# Designing a nanobody against a bacterial plasmid stabilization system protein

The target is a bacterial plasmid stabilization system protein, or possibly one domain of it: MRKLVWDSSFKHAFKKHTKNNQKLKELIFTAVDELAKDPFQAKLKTHKLSGQLKGLWACWVEYDCRIIFTFEYDKETNEEIIVLIDLGTHDEVY

The starting binder is a nanobody (VHH) of 116 residues: EVQLVESGGGLVQAGGSLRLSCAASGSISIVLTMGWYRQAPGKQRVVVASIALLGRTDYSNSVKGRFTISRDNAKNTVYLQMNSLKPEDTAVYYCWLRALGNLQYWGQGTQVTVSS

The two are predicted to dock like this:
Amino acid sequence: MRKLVWDSSFKHAFKKHTKNNQKLKELIFTAVDELAKDPFQAKLKTHKLSGQLKGLWACWVEYDCRIIFTFEYDKETNEEIIVLIDLGTHDEVY
Amino acid sequence: EVQLVESGGGLVQAGGSLRLSCAASGSISIVLTMGWYRQAPGKQRVVVASIALLGRTDYSNSVKGRFTISRDNAKNTVYLQMNSLKPEDTAVYYCWLRALGNLQYWGQGTQVTVSS
């Protein structure tokens, strides 16, 4: 499993989106766990972003929720890590 | 190295408008959050507005409805449209960016003076 890092912007977005939505909170945790196991699983629909978000990736959580993330390299362990950056709706991302 | 260049400050009459801009130059990683702080004479530097990567904004209560923050990710540039300016908005305004890897950058500041 890859190591995941929660950027402060992801933490903020998570708190905002899940404040009164326990079901979405559980869906996001499930997607994050699956992302750590294999980010390229078909159900995650992982893809590169373009335009103003070039260099970042998105994966699917549910109908109107995407995780924005990127891959970084941990210099100390020489391992690839996943940095969780933001949560967005379809229209916010595309 | 990364440098932030603010522009758009100056002297304006109460009720007037100014637009601040801040562009990052140099080799910079993906910019996650951009914002504006201000420091009035004798006071602490305080947040005015911030904008996230996907465009979600936050404003201090003192500027809500009068100021609008925006960003252009292709140019790594943040803007602050300041309308209905008041003498209490007089301050040095600082641009601030946070990039991937938790790298933070500050501008040198631009003076905004609002006369009554």

## The site

The site mixes hydrophobic and charged surfaces. Binder Ile30 and Leu32, in the CDR1 loop, rest on target Leu56 and Ile85. In CDR2, binder Leu53 and Leu54 meet the target's own Leu53, while Arg56 pairs with target Asp86 and Glu92, and Asp58 with target Lys16. In CDR3, binder Arg98 pairs with target Asp7, and Leu100 lies against target Thr70 and Glu72.

Numbering is sequential along each chain, not by an antibody scheme. Each trial makes substitutions in the template, the best binder so far, and is compared with it. All structures and outcomes reflect a computational view of the interface, not laboratory measurement.

## The leucine patch and the Asp7 region

Trial 1, p.Ile30Arg/p.Leu53Ile, ranks higher than the starting design. Binder Arg30 keeps the contact with target Leu56 and adds hydrogen bonds to the backbone of Gln52 and Lys54, while binder Ile53 still meets target Leu53. Arginine plausibly fits because it has both a nonpolar stem and a hydrogen-bonding tip, although either substitution could supply the gain. Both enter the template.

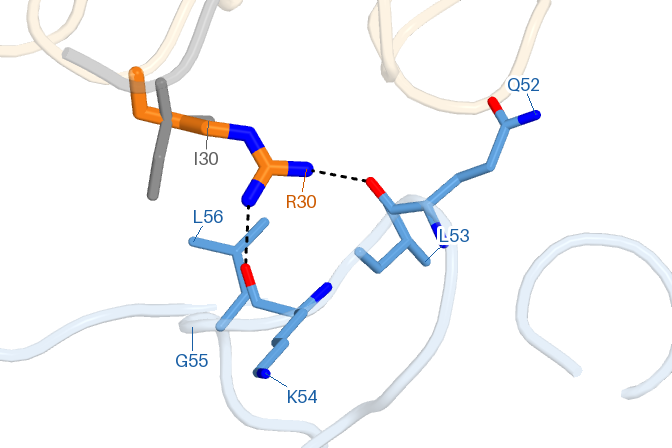
Binder p.Ile30Arg, with the old side chain in gray, the new one in orange and target residues Gln52 to Leu56 in blue. In every panel, a dashed line is a polar contact in that particular model; the text counts only contacts that most of the models share.

In trial 2, p.Leu54Thr, the modelled interaction gets weaker. Binder Leu54 touches target Leu53, Asp86 and Val93. Threonine gains a hydrogen bond to Asp86 but leaves both hydrophobic partners, apparently a poor exchange.

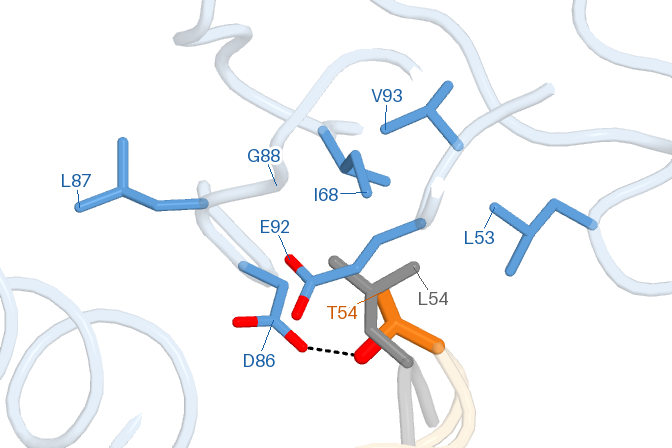
Binder p.Leu54Thr among target Leu53, Asp86 and Val93.

Trial 3, p.Arg30Gly/p.Arg98Lys, is predicted to be strongly deleterious. Glycine gives up the packing and hydrogen bonds of binder Arg30. Lysine preserves the salt bridge to target Asp7 but not the bonds to Ser8 and Ser9, which arginine's broader guanidinium group can make. The two losses are not separated here.

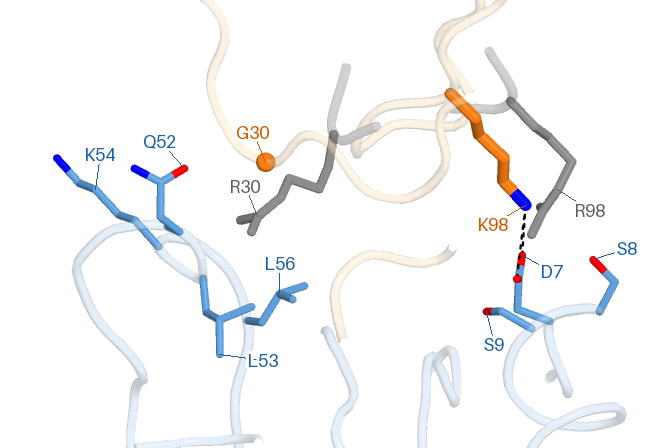
Binder p.Arg30Gly/p.Arg98Lys with target Asp7, Ser8, Ser9, Lys54 and Leu56.

## CDR2 around target Asp86

With p.Leu54Phe, trial 4 ranks far lower than the template. The binder cannot be placed reliably, so there are no new contacts to interpret. A rigid aromatic ring may be too large for the space beside target Leu53 and Asp86.

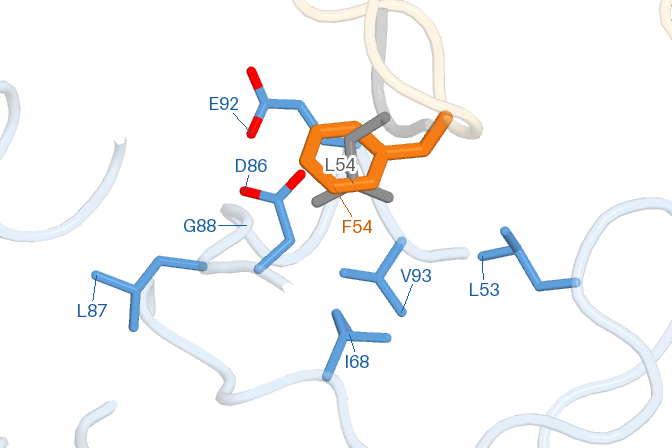
Binder p.Leu54Phe near target Leu53, Ile68 and Asp86.

Trial 5, p.Arg30Tyr/p.Arg56Met, is expected to give a weaker binder. Binder Tyr30 lies along target Lys54 to Leu56, keeping the backbone bond to Lys54 but not to Gln52. Binder Met56 trades the salt bridge with target Asp86 for contact with helical His12, Ala13 and Lys16. The added packing seems not to repay the lost polar interactions.

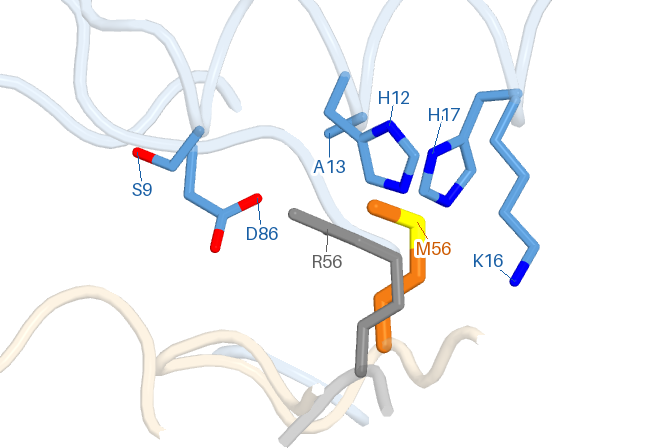
Binder p.Arg56Met with target His12, Ala13, Lys16 and Asp86.

The pair in trial 6, p.Arg56Pro/p.Thr57Ser, is far inferior by the score. Neither new residue holds a contact, the bridge to target Asp86 disappears, and binder Asp58 loses a hydrogen bond to target His12. Since binder Thr57 only grazes target Lys16, proline is the likelier cause: it removes a charge and constrains the backbone.

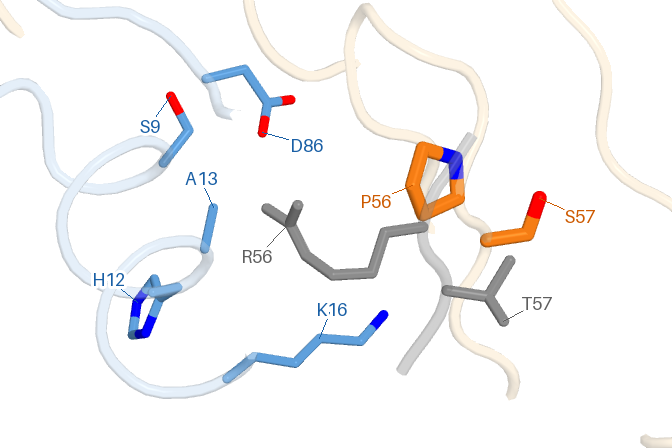
Binder p.Arg56Pro/p.Thr57Ser beside target His12, Lys16 and Asp86.

## The loops along the target's strands

Trial 7 introduces p.Gly101Arg, and the modelled interaction gets stronger. Binder Gly101, in CDR3, has no stable partner, whereas arginine reaches target Glu72 and forms a salt bridge. This charge pairing appears to outweigh the loss of the bond between binder Asp58 and target His12. Arg101 joins the template.

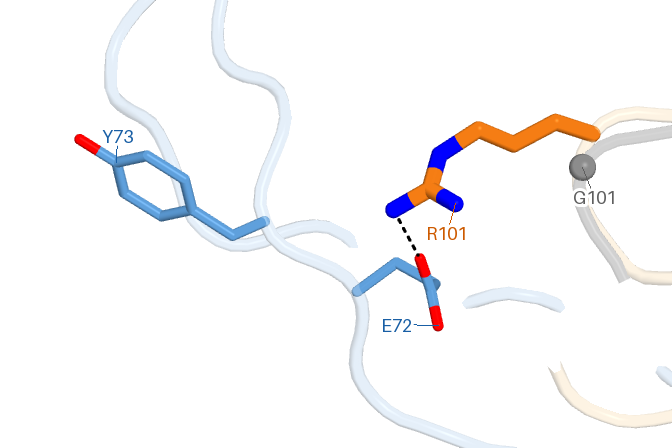
Binder p.Gly101Arg next to target Glu72 and Tyr73.

In trial 8, p.Leu32Phe ranks much lower. The ring retains leucine's contacts with target Asp7 and Ile85 and adds Val83. However, binder Arg30 loses its bond to target Gln52, and binder Thr33 and Arg98 lose theirs to target Ser9. The extra bulk probably disturbs the surrounding fit.

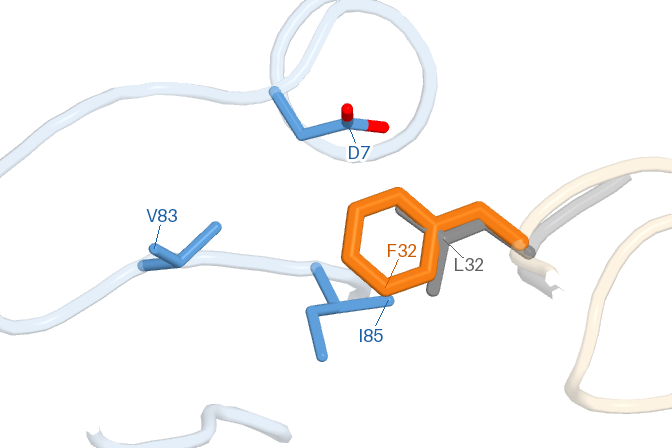
Binder p.Leu32Phe with target Asp7, Val83 and Ile85.

Trial 9, p.Arg30Tyr/p.Leu54Arg, is predicted to be highly deleterious. No dependable arrangement of the complex emerges, so contacts cannot explain the result. Binder Leu54 sits against target Leu53, Ile68 and Asp86, where a long charged side chain may fit badly, but Tyr30 could also contribute.

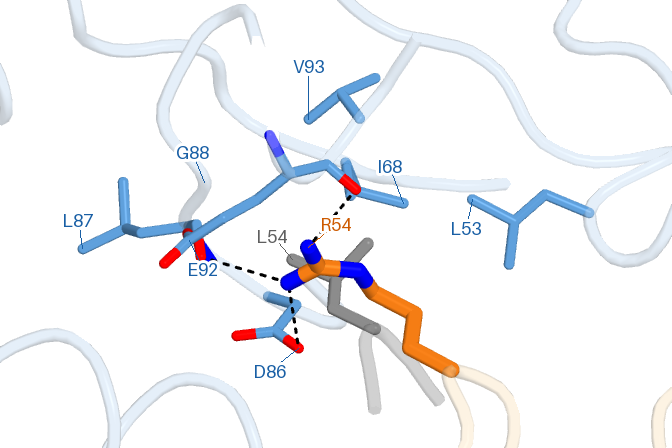
Binder p.Leu54Arg among target Leu53, Ile68, Asp86 and Glu92.

For trial 10, p.Arg30Tyr/p.Arg101Tyr, the design is inferior by the score. Binder Tyr30 stays on target Leu56 but bonds to the backbone of Gly55 instead of Gln52 and Lys54. Binder Tyr101 touches target Glu72 and Ile81 but cannot form a salt bridge. Either change could account for the decline.

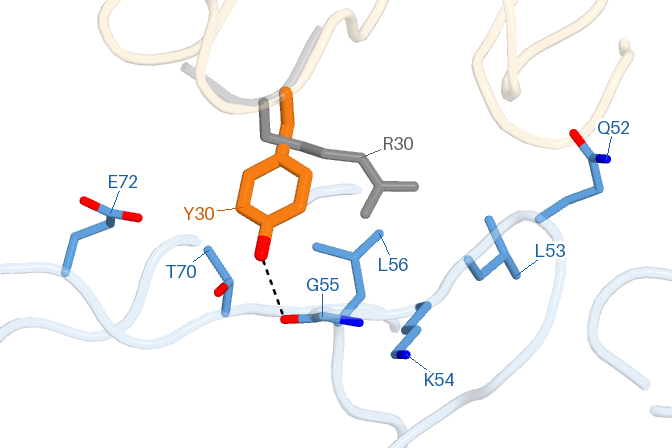
Binder p.Arg30Tyr beside target Gln52, Lys54, Gly55 and Leu56.

## The His12 helix and the hydrophobic contacts

Trial 11, p.Leu54Val/p.Asp58Glu, is predicted to be beneficial. Binder Val54 leaves target Leu53 and Ile68 and rests on Asp86 and Glu92, while binder Arg56 loses a bridge to Glu92. Binder Asp58 has no lasting contact in this template, but glutamate, one methylene longer, packs against and hydrogen-bonds to target His12 and pairs with Lys16. That reach is a plausible source of the gain, though it is not isolated. Both substitutions are carried forward.

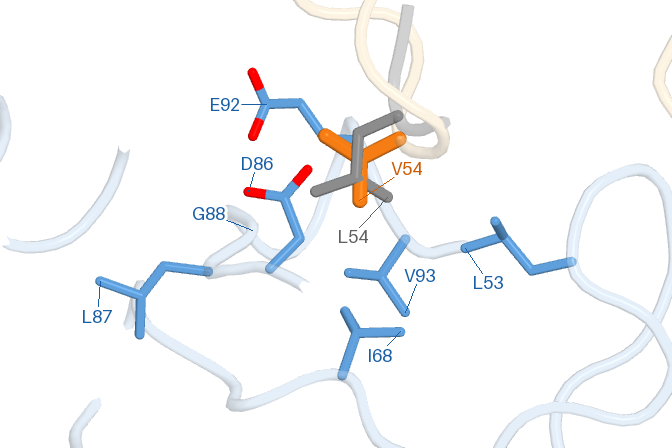
Binder p.Leu54Val with target Leu53, Asp86 and Glu92.

With p.Leu32Pro/p.Ile53Pro in trial 12, the modelled interaction gets much weaker. Binder Pro32 abandons target Asp7 and Ile85, and binder residue 53 moves from target Leu53 and Leu56 to Ile85 and Asp86. The whole binder shifts, with Arg30 replacing Arg98 as the partner of target Asp7. The prolines probably distort the loops that present the hydrophobic side chains.

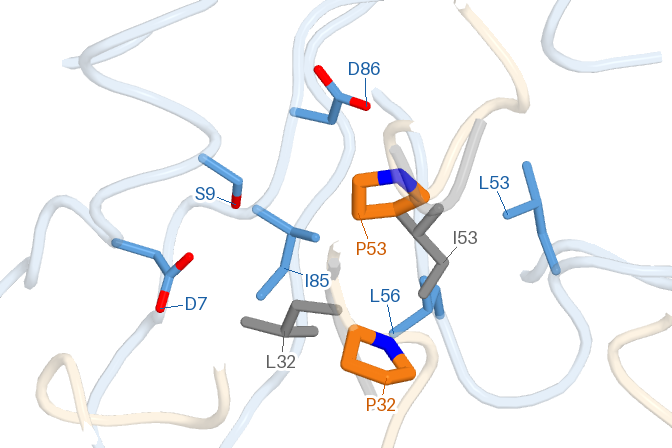
Binder p.Leu32Pro/p.Ile53Pro with target Asp7, Leu53, Leu56, Ile85 and Asp86.

## CDR3 at target Asp7 and Ser8

Trial 13, p.Arg98Ile/p.Asn102Asp, is predicted to be roughly neutral, and the template stays. Binder Ile98 merely brushes target Ser8, losing arginine's bridge to Asp7 and its bonds to the serines. Binder Asp102, unlike the asparagine, hydrogen-bonds to Ser8, although it also brings a negative charge close to Asp7. Its new contacts, with extra packing elsewhere, may offset the loss.

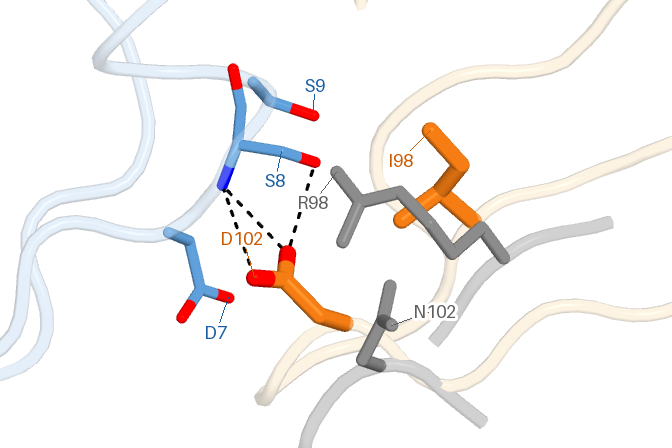
Binder p.Arg98Ile/p.Asn102Asp beside target Asp7, Ser8 and Ser9.

## From target Leu56 to Asp86

In trial 14, p.Arg30Gly alone ranks lower. The backbone bond to target Lys54 and the packing on Leu56 both vanish, and binder Leu32 loses touch with target Asp7. This single substitution supports the inference that the Arg30 side chain contributes in its own right.

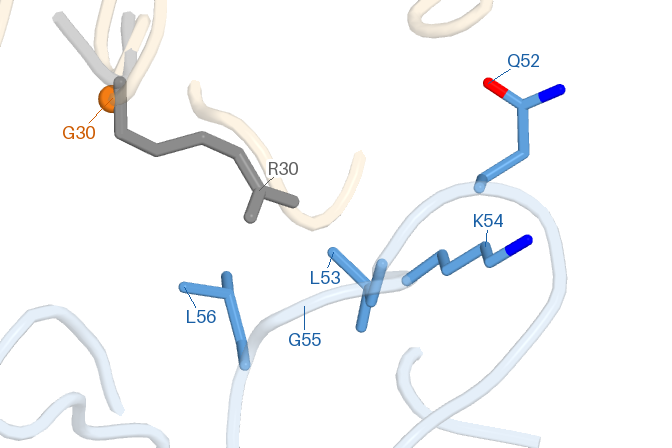
Binder p.Arg30Gly near target Gln52, Lys54 and Leu56.

Trial 15, p.Arg30Gly/p.Val54Thr, is expected to give a much weaker binder. Beyond the losses at binder position 30, Thr54 hydrogen-bonds to target Asp86 but leaves Glu92, and binder Arg98 loses its bond to target Ser9. Comparison with trial 14 assigns the extra decline to threonine. Because it is nearly the same shape as valine, polarity is the likely problem, in agreement with trial 2.

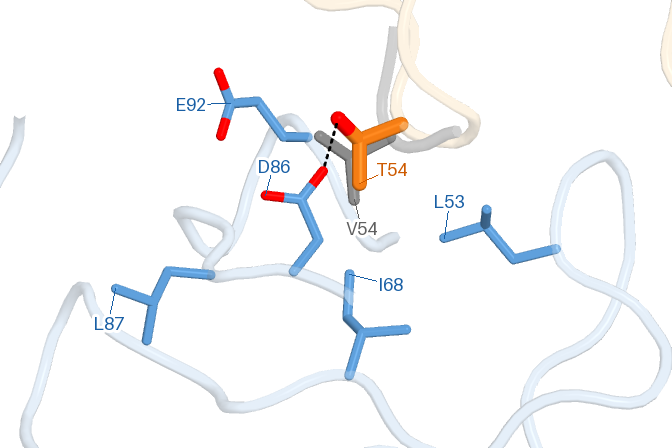
Binder p.Val54Thr with target Asp86 and Glu92.

Trial 16 restores two starting residues, p.Ile53Leu/p.Glu58Asp, and ranks far lower. Leucine touches the same target residues as isoleucine, Leu53 and Leu56, whereas aspartate loses target His12 and Lys16. The contacts point to side-chain length at binder position 58, although an effect of branching at 53 cannot be excluded.

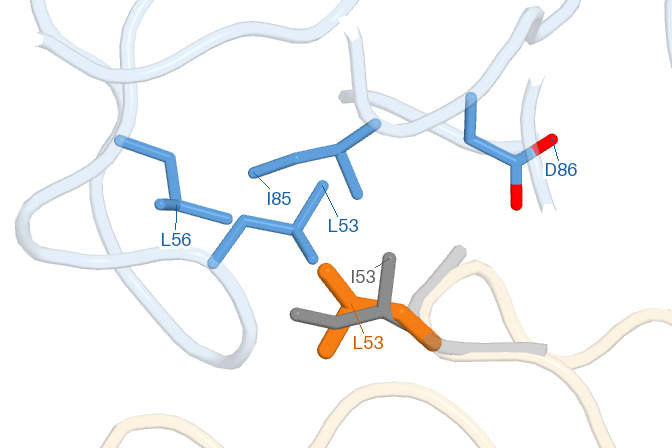
Binder p.Ile53Leu beside target Leu53 and Leu56.

The design in trial 17, p.Arg56Tyr/p.Arg101Asp, is markedly inferior by the score. Binder Arg56 bridges to target Asp86 and bonds to the Leu87 backbone, while tyrosine only skims that surface. Binder Arg101 has just a glancing contact with target Glu72 and Tyr73 in this template, and aspartate has no steady one. Both substitutions remove positive charge near acidic residues, so both may contribute.

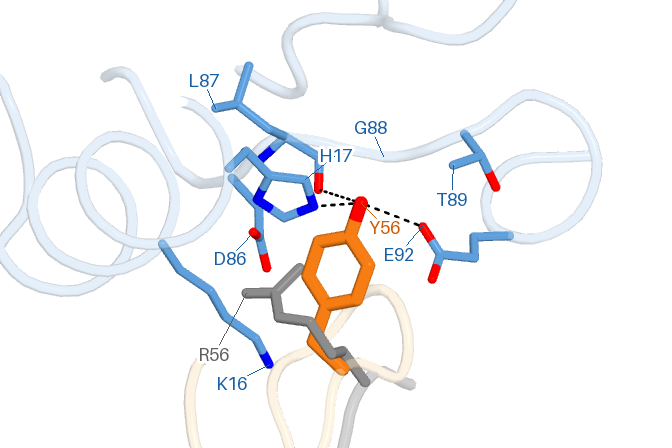
Binder p.Arg56Tyr among target Lys16, Asp86, Leu87 and Glu92.

Trial 18, p.Ile53Met/p.Arg56Ala, is predicted to be strongly deleterious. The binder's position is too uncertain for contacts to be read. Alanine cannot pair with target Asp86, and flexible methionine may fit target Leu53 and Leu56 less well than isoleucine, but both explanations are conjecture.

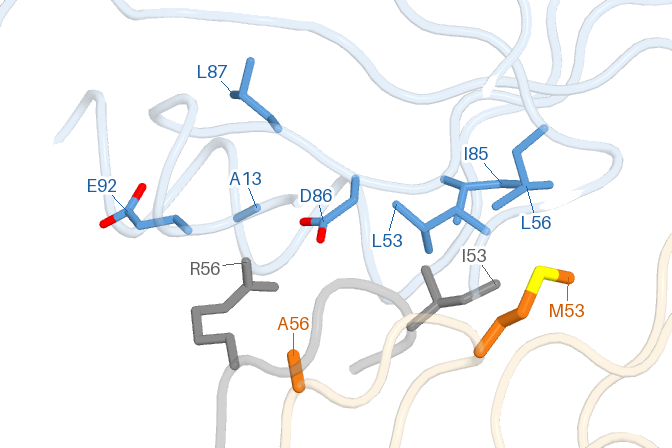
Binder p.Ile53Met/p.Arg56Ala with target Leu53, Leu56, Asp86 and Leu87.

## The whole interface

The best design is the template from trial 11, carrying p.Ile30Arg/p.Leu53Ile/p.Leu54Val/p.Asp58Glu/p.Gly101Arg. It ranks far higher than the start, and its interface is predicted with confidence.

Its sequence is: EVQLVESGGGLVQAGGSLRLSCAASGSISRVLTMGWYRQAPGKQRVVVASIAIVGRTEYSNSVKGRFTISRDNAKNTVYLQMNSLKPEDTAVYYCWLRALRNLQYWGQGTQVTVSS

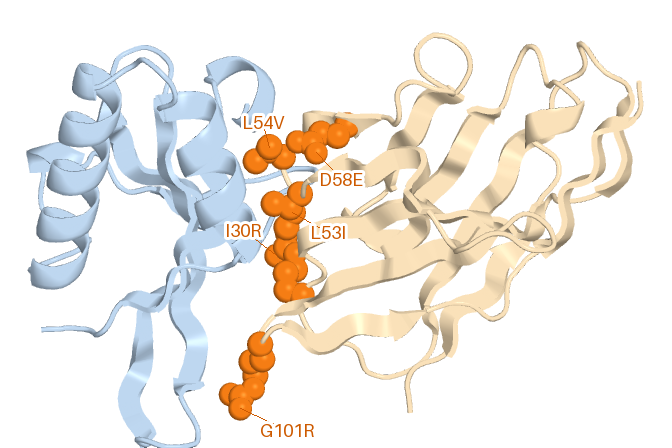
The final complex, with the target in pale blue, the binder in pale orange and the side chains that differ from the start as orange spheres.

The predictions favor compact aliphatic side chains flanked by long charged ones. Binder Leu32 covers target Asp7 and Ile85, Ile53 covers target Leu53 and Leu56, and position 54 takes valine or leucine beside target Asp86. Around them, the favored binder has Arg30 to reach the target's Lys54 backbone, Arg56 to pair with Asp86, and Glu58 to reach His12 and Lys16. The evidence for positions 53, 56 and 58 comes only from paired substitutions.

In CDR3, arginine is favored over glycine at 101, although its bridge to target Glu72 does not persist in the final model. Binder Arg98 engages target Asp7, Ser8 and Ser9, yet isoleucine is tolerated there when accompanied by Asp102. Binder Leu100 and framework Asn73 contact target Glu72 and Gln52, respectively, but remain untested.

The predictions disfavor phenylalanine at binder positions 32 and 54, threonine at 54 and glycine at 30. They also disfavor the combinations that put proline into CDR1 or CDR2, replace Arg56 or shorten Glu58. On this surface, an added contact is seldom predicted to help when it costs an existing salt bridge or a close hydrophobic fit.